The target is a GrpB family protein.

Target sequence: MNKDELGKLYPITVVPYDGNWTLLFKNEKQFLTNLLGSELALRIEHIGSTAVPNLSAKPTIDILVEIPNESGICELIMSKMNENNYIHMKEQKNHLMVIKGYSPTGLEKESFHIHMGSKDLDFLWDRVYFRDYLRENPTVAKQYEELKLKLAETYKYDREAYTDNKTEFIRQITRLAKER

Starting minibinder: MTFRELLQEVAAEIREIDEEGLSDEEFEERLDEVLEELEEKIEALGIEEDAEPLYAFLKFSYKDEYDDY

Structure prediction before any mutation:
């Protein structure tokens, strides 16, 4: 299957802000808290564009979980999550990423992307700085929305190009957020 | 094998291939083999879902480092 055919099977879809995204995060946070306990899930943040009010976004609920900086923690977490419809995607030292959003009946309306990492992994926590900056700066959030809508039209079937063309904006805003 | 176990197995294959540190071209070639294997498993298990949409979901979810901004 060529790249164009594959891109049409999972196109970029940016939709208007849906207040239900906050409820979906809240429910998932409660589930993760119950599943993992406060000793493993030290902090749970709603991140990404669905965490910014009035911002059009792909319907993906992005979550960042702080986990202990101890050996064996990722293995323990996955032993609990494998029984609960999560798919283990990536793992690095003290950092794992899991998803859900595909059922036996196909792609679900909303998907979940959950990053889990220790507090010392600054690059993960940059996502919170970016989110807070957009929440505090609606004009910048609007600029990001306009960029994403333009990119979603131009690169509807090219997820890599869509993501690549957002990267510089994200880096610039994140730097501003961390400098104040 | 359940549907969930199939998804977890395919995701694990993608992760193992990525951990080999291949060039982008070599990585894509190896992932084409993953799709072929998925097609065979879906057929053998009698699953109604087509392999290609499932593969696209997993592959692109794996590659989207900046998706959570």
């Amino acid at each position: 299957m060529n790249k164009d055919e594959l891109g049409k099977l999972y196109p970029i879809t940016v939709v208007p802000y849906d207040g239900n995204w906050t409820l979906l995060f809240k429910n998932e946070k409660q589930f993760l808290t119950n599943l993992l306990g406060s000793e493993l899930a030290l902090r749970i943040e709603h991140i990404g564009s669905t965490a910014v009010p009035n911002l059009s976004a792909k319907p993906t609920i992005d979550i960042l979980v702080e986990i202990p900086n101890e050996s064996g923690i990722c293995e323990l977490i996955m032993s609990k999550m494998n029984e609960n419809n999560y798919i283990h995607m990536k793992e690095q030292k003290n950092h794992l990423m899991v998803i859900k959003g595909y059922s036996p009946t196909g792609l679900e309306k909303e998907s979940f992307h959950i990053h889990m990492g220790s507090k010392d992994l600054d690059f993960l926590w940059d996502r919170v700085y970016f989110r807070d900056y957009l929440r505090e700066n609606p004009t910048v959030a609007k600029q990001y929305e306009e960029l994403k809508l333009k990119l979603a039209e131009t690169y509807k079937y090219d997820r890599e190009a869509y993501t690549d063309n957002k990267t510089e904006f994200i880096r610039q805003i994140t730097r501003l957020a961390k400098e104040r | 094998m359940t549907f969930r176990e199939l998804l977890q197995e395919v995701a694990a294959e993608i992760r193992e291939i990525d951990e080999e540190g291949l060039s982008d071209e070599e990585f894509e070639e190896r992932l084409d083999e993953v799709l072929e294997e998925l097609e065979e498993k879906i057929e053998a298990l009698g699953i109604e879902e087509d392999a290609e949409p499932l593969y696209a979901f997993l592959k692109f979810s794996y590659k989207d480092e900046y998706d959570d901004y």

All structures and effects on binding described here were computed, reflecting a prediction model's assessment of the interface rather than any measurement.

The first round paired A56K with L58W in the binder's third helix, where A56 rested against target L6 and L58 against target I87. Predicted affinity fell sharply. The variant could not be placed reliably on the target, so its contacts are unknown. A long, charged lysine or a bulky tryptophan may have fitted poorly against these hydrophobic residues, but their effects could not be separated.

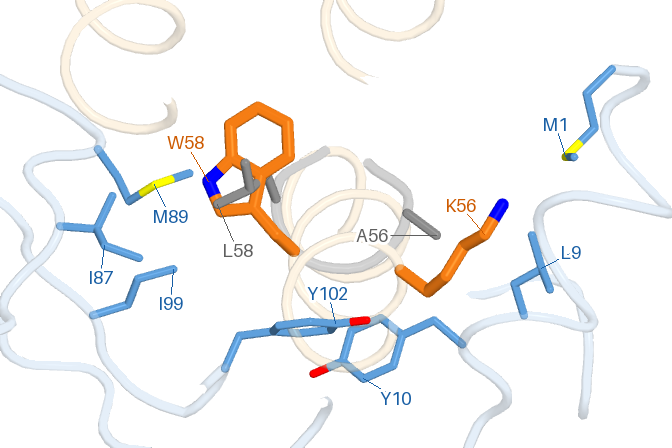
L58W and A56K, laid onto the earlier pose, with old side chains in gray, new ones in orange and target residues, including L9, Y10, I87 and M89, in blue. The close-ups each come from a single predicted structure, whose polar contacts are dashed; the description keeps to bonds found in a majority of the models.

Round two, again from the starting design, combined Q8N and F60E. In the first helix, Q8 hydrogen-bonded to the backbone of target N82 and Y86, while in the third, F60 lay against target L6, G7, Y10 and R159. The modelled interface deteriorated. N8 bonded to the target backbone at Y86 and H88, and E60 kept Y10 and R159 but lost L6 and G7. Reduced nonpolar packing is a plausible cause, although Q8N may have contributed.

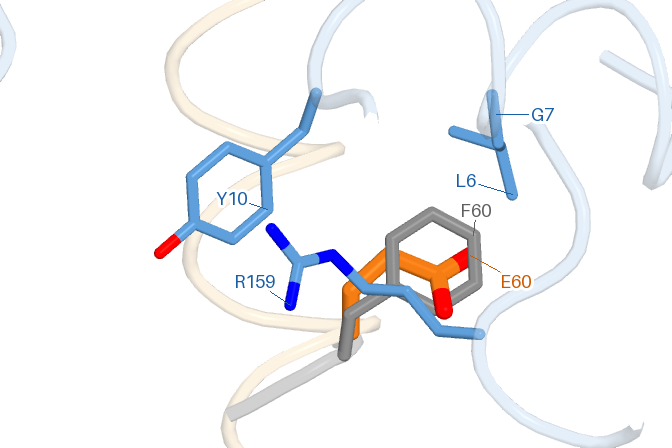
F60E with target L6, G7, Y10 and R159.

Round three tested F57D, replacing a third-helix ring surrounded by target Y10, I99, G101, Y102 and L107. Predicted affinity fell. The aspartate offered only a hydrogen bond to target Y102, which probably could not repay the lost packing or the cost of drawing a charge out of water.

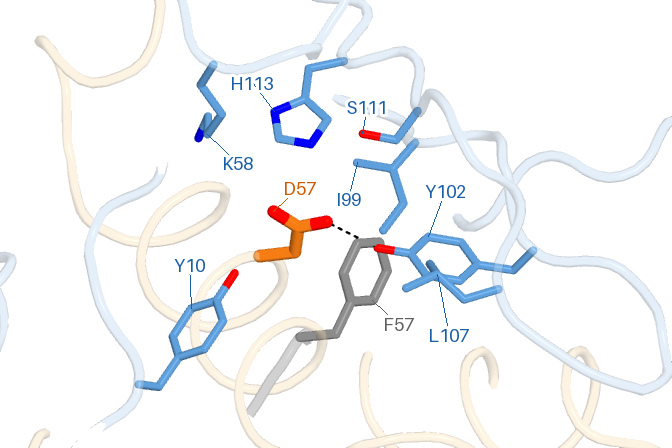
F57D among target Y10, I99, Y102 and L107.

In round four, Q8T altered the glutamine that bonded to the target backbone, and L54G removed a third-helix side chain that leaned on target Y102. The modelled interface deteriorated severely, leaving no dependable binding arrangement to inspect. Glycine offers no side chain for packing and tends to loosen helices, while threonine has less reach than glutamine; either could have mattered.

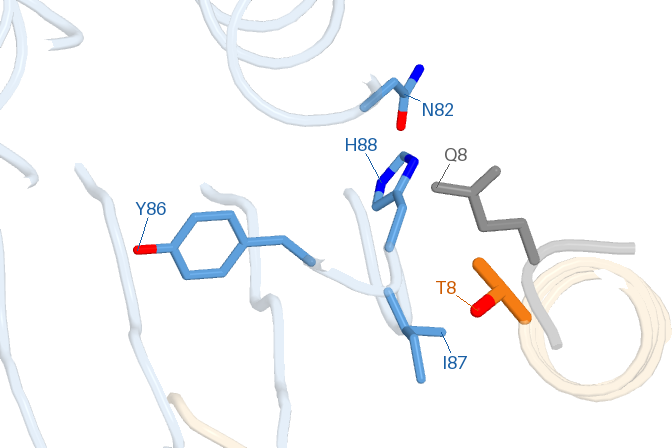
Q8T, laid onto the earlier pose, beside target N82, Y86, I87 and H88.

Round five introduced L54W alone. Besides touching target Y102, the leucine had hydrogen-bonded to it through its backbone. The result was a fall in predicted affinity. Tryptophan covered target Y102, S103 and P104 and bonded to the P104 backbone, but the backbone bond to Y102 disappeared, as did binder E49's hydrogen bond and binder F3's packing with that tyrosine. The large indole seems to have made its contacts at its neighbours' expense.

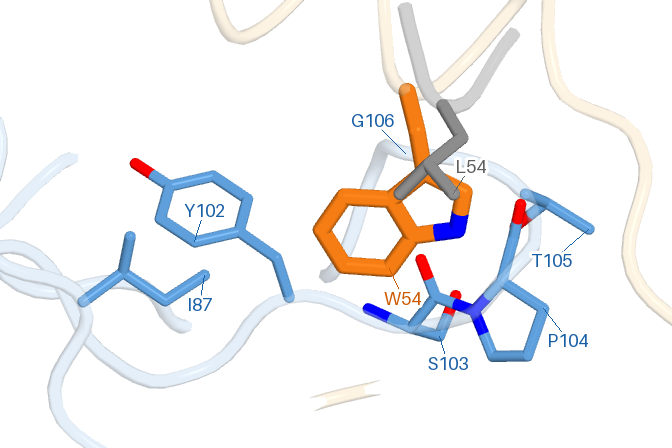
L54W beside target I87 and the loop from Y102 to G106.

Round six changed two third-helix residues, through P53M and Y62P. P53 only grazed target L9 and Y102, whereas Y62 sat against target M89 and K90 and made a backbone hydrogen bond to K90. Predicted affinity dropped steeply. M53 remained marginal to the interface, and P62 touched target M89, M97 and I99 but no longer held K90. Proline lacks a backbone NH and may have distorted the helix end, though neither mutation was tested alone.

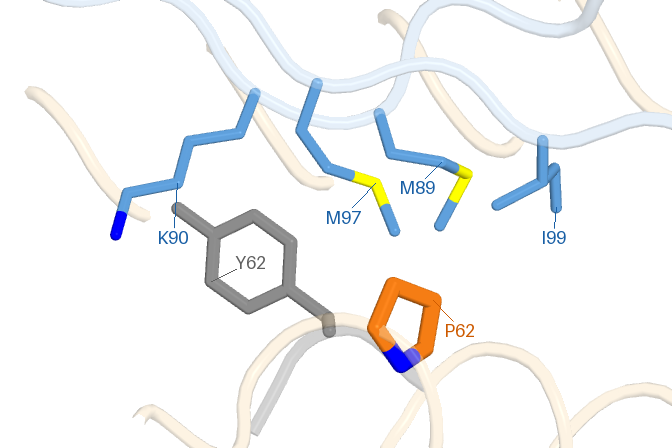
Y62P with target M89, K90, M97 and I99.

Round seven returned to the leucine beside target Y102 with L54F. The modelled interface improved, and this variant replaced the starting design as the current lead. F54 nestled against target Y102, G106 and L107. Binder L7 also gained contact with Y102, and binder E49 moved from Y102 to target T105. Phenylalanine apparently suited the size of this site, reaching more of the loop than leucine without the bulk of tryptophan.

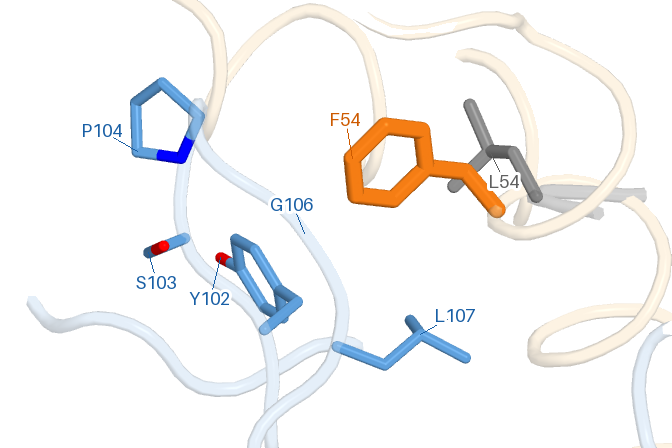
L54F beside target Y102, S103, P104, G106 and L107.

With F54 carried forward, round eight made D64Y in the binder's C-terminal tail, where the aspartate hydrogen-bonded to target T163. Predicted affinity declined. The binder shifted, with Y64 lying against target E160 and bonding through its backbone to target Q92, while binder F54 lost target L107. The short polar side chain may have helped keep the tail in register.

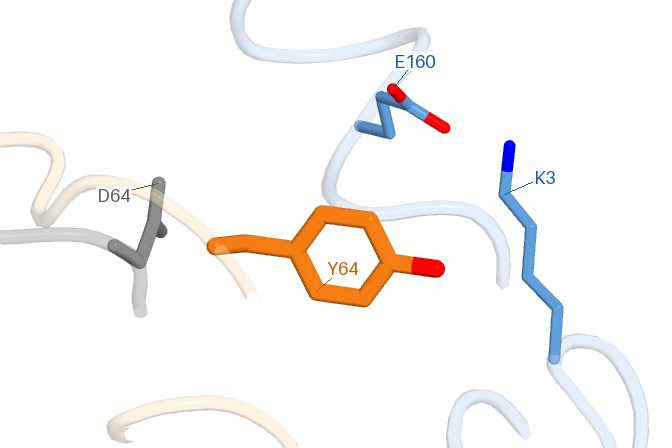
D64Y near target K3 and E160, with the old binder laid onto the new pose.

Round nine joined F60D to S61T, changing the ring that met target L6, G7, Y10 and R159 and the adjacent serine, which touched target I99. A large deterioration of the modelled interface followed. D60 formed a salt bridge with R159 but gave up the ring's other partners, and T61 contacted target M97. As with glutamate earlier, a charge complementary to arginine seemed a poor substitute for an aromatic surface, though both tests included a second mutation.

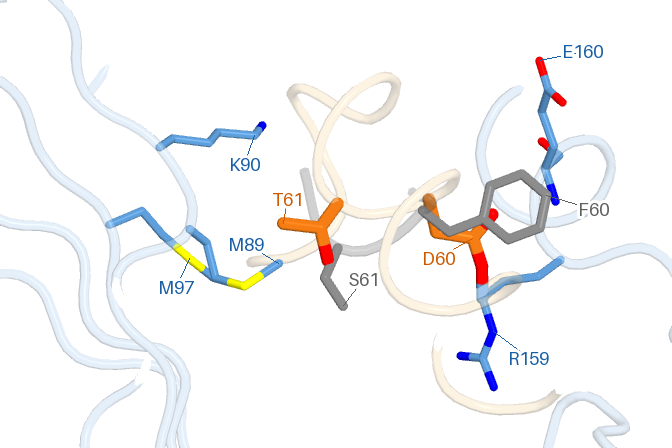
F60D and S61T near target M89, K90, M97, R159 and E160, with the old binder laid onto the new pose.

In round ten, K59Q replaced a third-helix lysine that just brushed target L6, and F60Q replaced the neighbouring ring between target L6 and R159. Predicted affinity fell far below that of the current lead. In a shifted pose, Q59 touched target L6 and hydrogen-bonded to R159, while Q60 bonded to target K58. This again suggested that the ring helped seat the helix, without excluding a cost from K59Q.

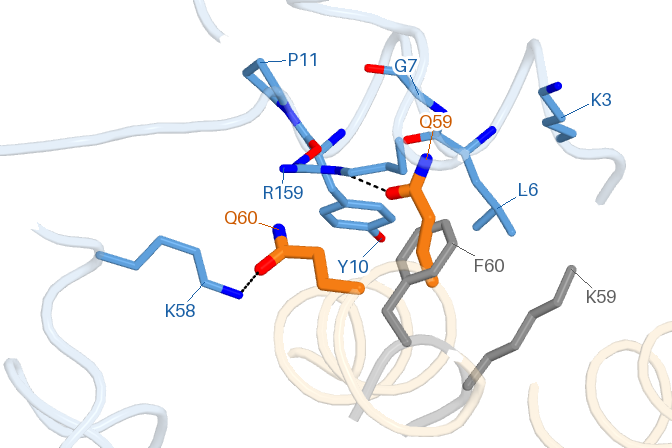
F60Q and K59Q near target L6, G7, Y10, K58 and R159, with the old binder laid onto the new pose.

Round eleven tried F57T. In the current lead, this ring contacted target S111 as well as Y10, I99, G101, Y102 and L107. The modelled interface deteriorated greatly. Like aspartate, threonine was left with just a hydrogen bond to target Y102. Since threonine is neutral, the shared problem was probably the loss of a large hydrophobic side chain, rather than charge alone.

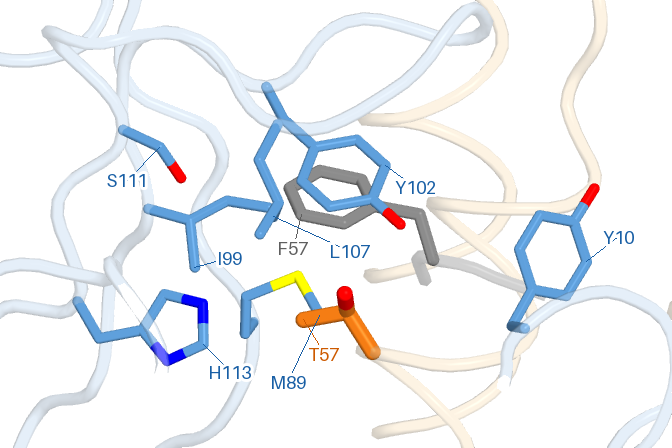
F57T among target Y10, I99, Y102, L107 and S111.

Round twelve combined L58Y, at the leucine touching target I87, with D68L, at a tail aspartate that lay against target D62 and hydrogen-bonded to target H115. There was a steep fall in predicted affinity. Y58 touched target M89 and bonded to its backbone, and L68 met target H115 and R127, but the binder moved and its F3 lost target S103 and P104. Extra bulk at position 58, or a nonpolar residue in the tail's polar surroundings, could have been responsible.

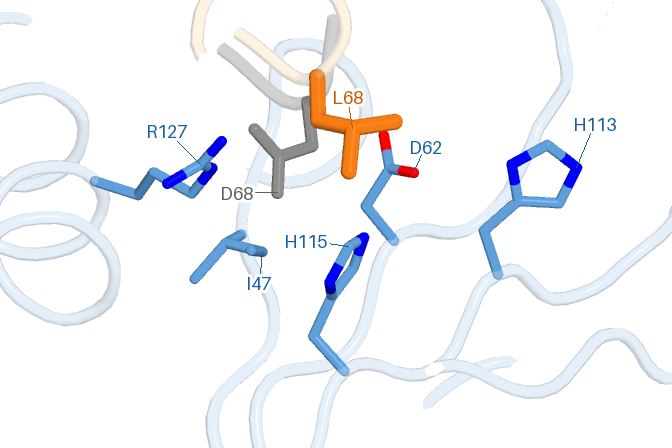
D68L with target I47, D62, H113, H115 and R127.

Round thirteen brought together K59Y and Y66L. K59 made only glancing contact with target L6, and Y66, in the tail, had no consistent partner in the current lead. Predicted affinity rose, and both mutations were carried forward. Y59 now packed against target L6 and L66 against target R127, although binder D68 lost its packing with target D62 and its bond to H115. Two underused positions had gained packing, which probably explains the rise, but neither can be credited separately.

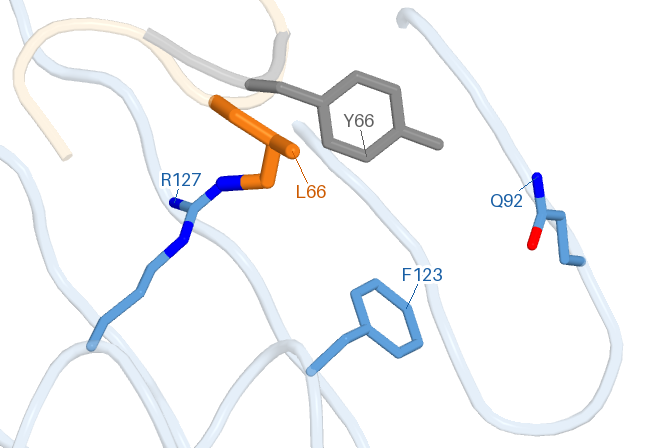
Y66L beside target Q92, F123 and R127.

In round fourteen, F60Y added a hydroxyl to the ring lying against target L6, G7, Y10 and R159. Predicted affinity was essentially unchanged, and the current lead kept F60. Tyrosine preserved that packing and added a hydrogen bond to the backbone of target G7. The ring appeared to be what mattered, with the new bond perhaps only replacing one to water.

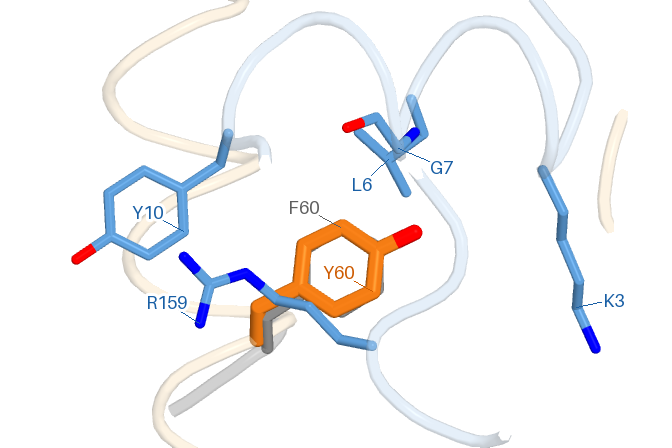
F60Y with target K3, L6, G7, Y10 and R159.

Round fifteen made E28T in the binder's second helix, where the glutamate rested on target N2. The modelled interface held about level, and the mutation was not retained. Threonine merely skimmed target M1 and N2, suggesting that close contact at this position contributed little.

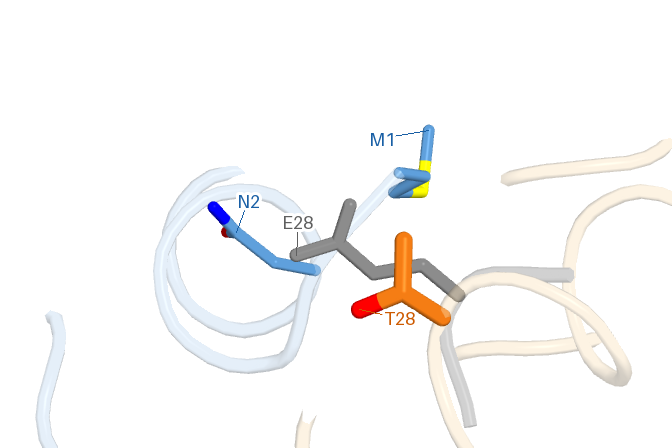
E28T beside target M1 and N2.

Round sixteen tested R15L in the first helix, where the arginine had only faint contact with target M89 and K90. Predicted affinity fell heavily. Leucine settled against target H88 and K90, but the pose shifted, and binder R4 and Q8 lost their bonds to the target backbone at Y86 and H88, respectively. The new packing may have pulled the helix out of place; the arginine's own sparse contacts do not explain so large an effect.

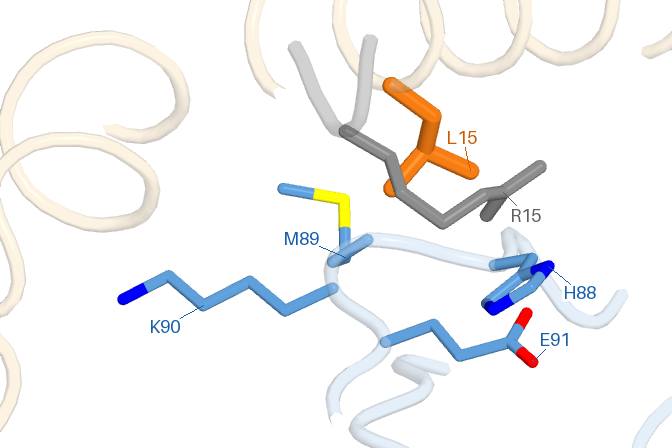
R15L near target H88, M89, K90 and E91, with the old binder laid onto the new pose.

Round seventeen introduced A56W at an alanine that lay just within reach of target L6, L9 and Y10. The modelled interface deteriorated sharply. Tryptophan pressed against target M1, L6 and Y10, but in the binder's second helix F27 lost target K3, and L31 and L35 lost target M1. The alanine had probably left room for the target's N-terminus to lie against that helix, a reading also consistent with the earlier variant containing A56K.

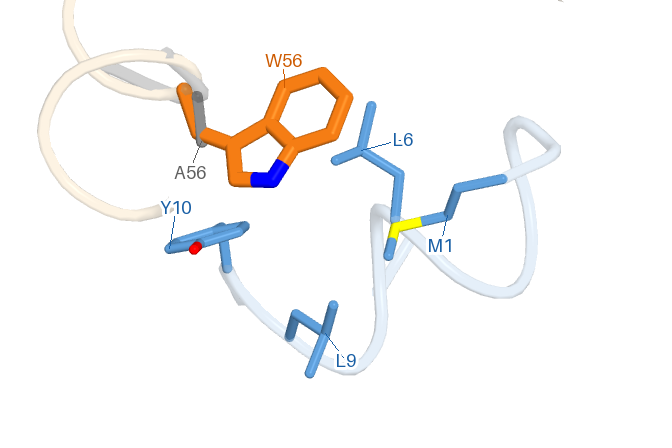
A56W with target M1, L6, L9 and Y10.

The best design overall came from round thirteen and carried L54F, K59Y and Y66L. Its interface was modelled with confidence, and its predicted affinity exceeded that of the start.

Final minibinder: MTFRELLQEVAAEIREIDEEGLSDEEFEERLDEVLEELEEKIEALGIEEDAEPFYAFLYFSYKDELDDY

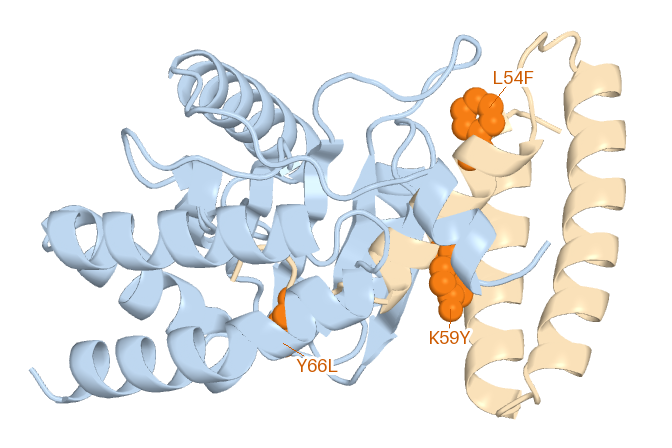
The whole final complex, with the target in pale blue, the binder in pale orange and side chains that differ from the start as orange spheres.

Against this target, the predictions favor an interface built around aromatic residues on the binder's third helix. Phenylalanine at 57 fills the site lined by target Y10, I99, Y102 and L107, and phenylalanine or tyrosine at 60 covers target L6, G7, Y10 and R159. At 54, phenylalanine suits the target's Y102 loop better than leucine or tryptophan. Tyrosine at 59 and leucine at 66 are favored as a pair, packing against target L6 and R127.

Around this core, the predictions favor keeping the binder's small A56, its R15 and its hydrogen-bonding D64, while position 28 tolerates threonine. The case for retaining binder Q8, L58, Y62 and D68 is less certain, since they changed only alongside other residues. The main things to avoid are nonaromatic polar or acidic side chains at 57 and probably 60, tryptophan at 54 or 56, and possibly new glycines or prolines in the third helix. An added hydrogen bond or salt bridge is not expected to make up for lost aromatic packing.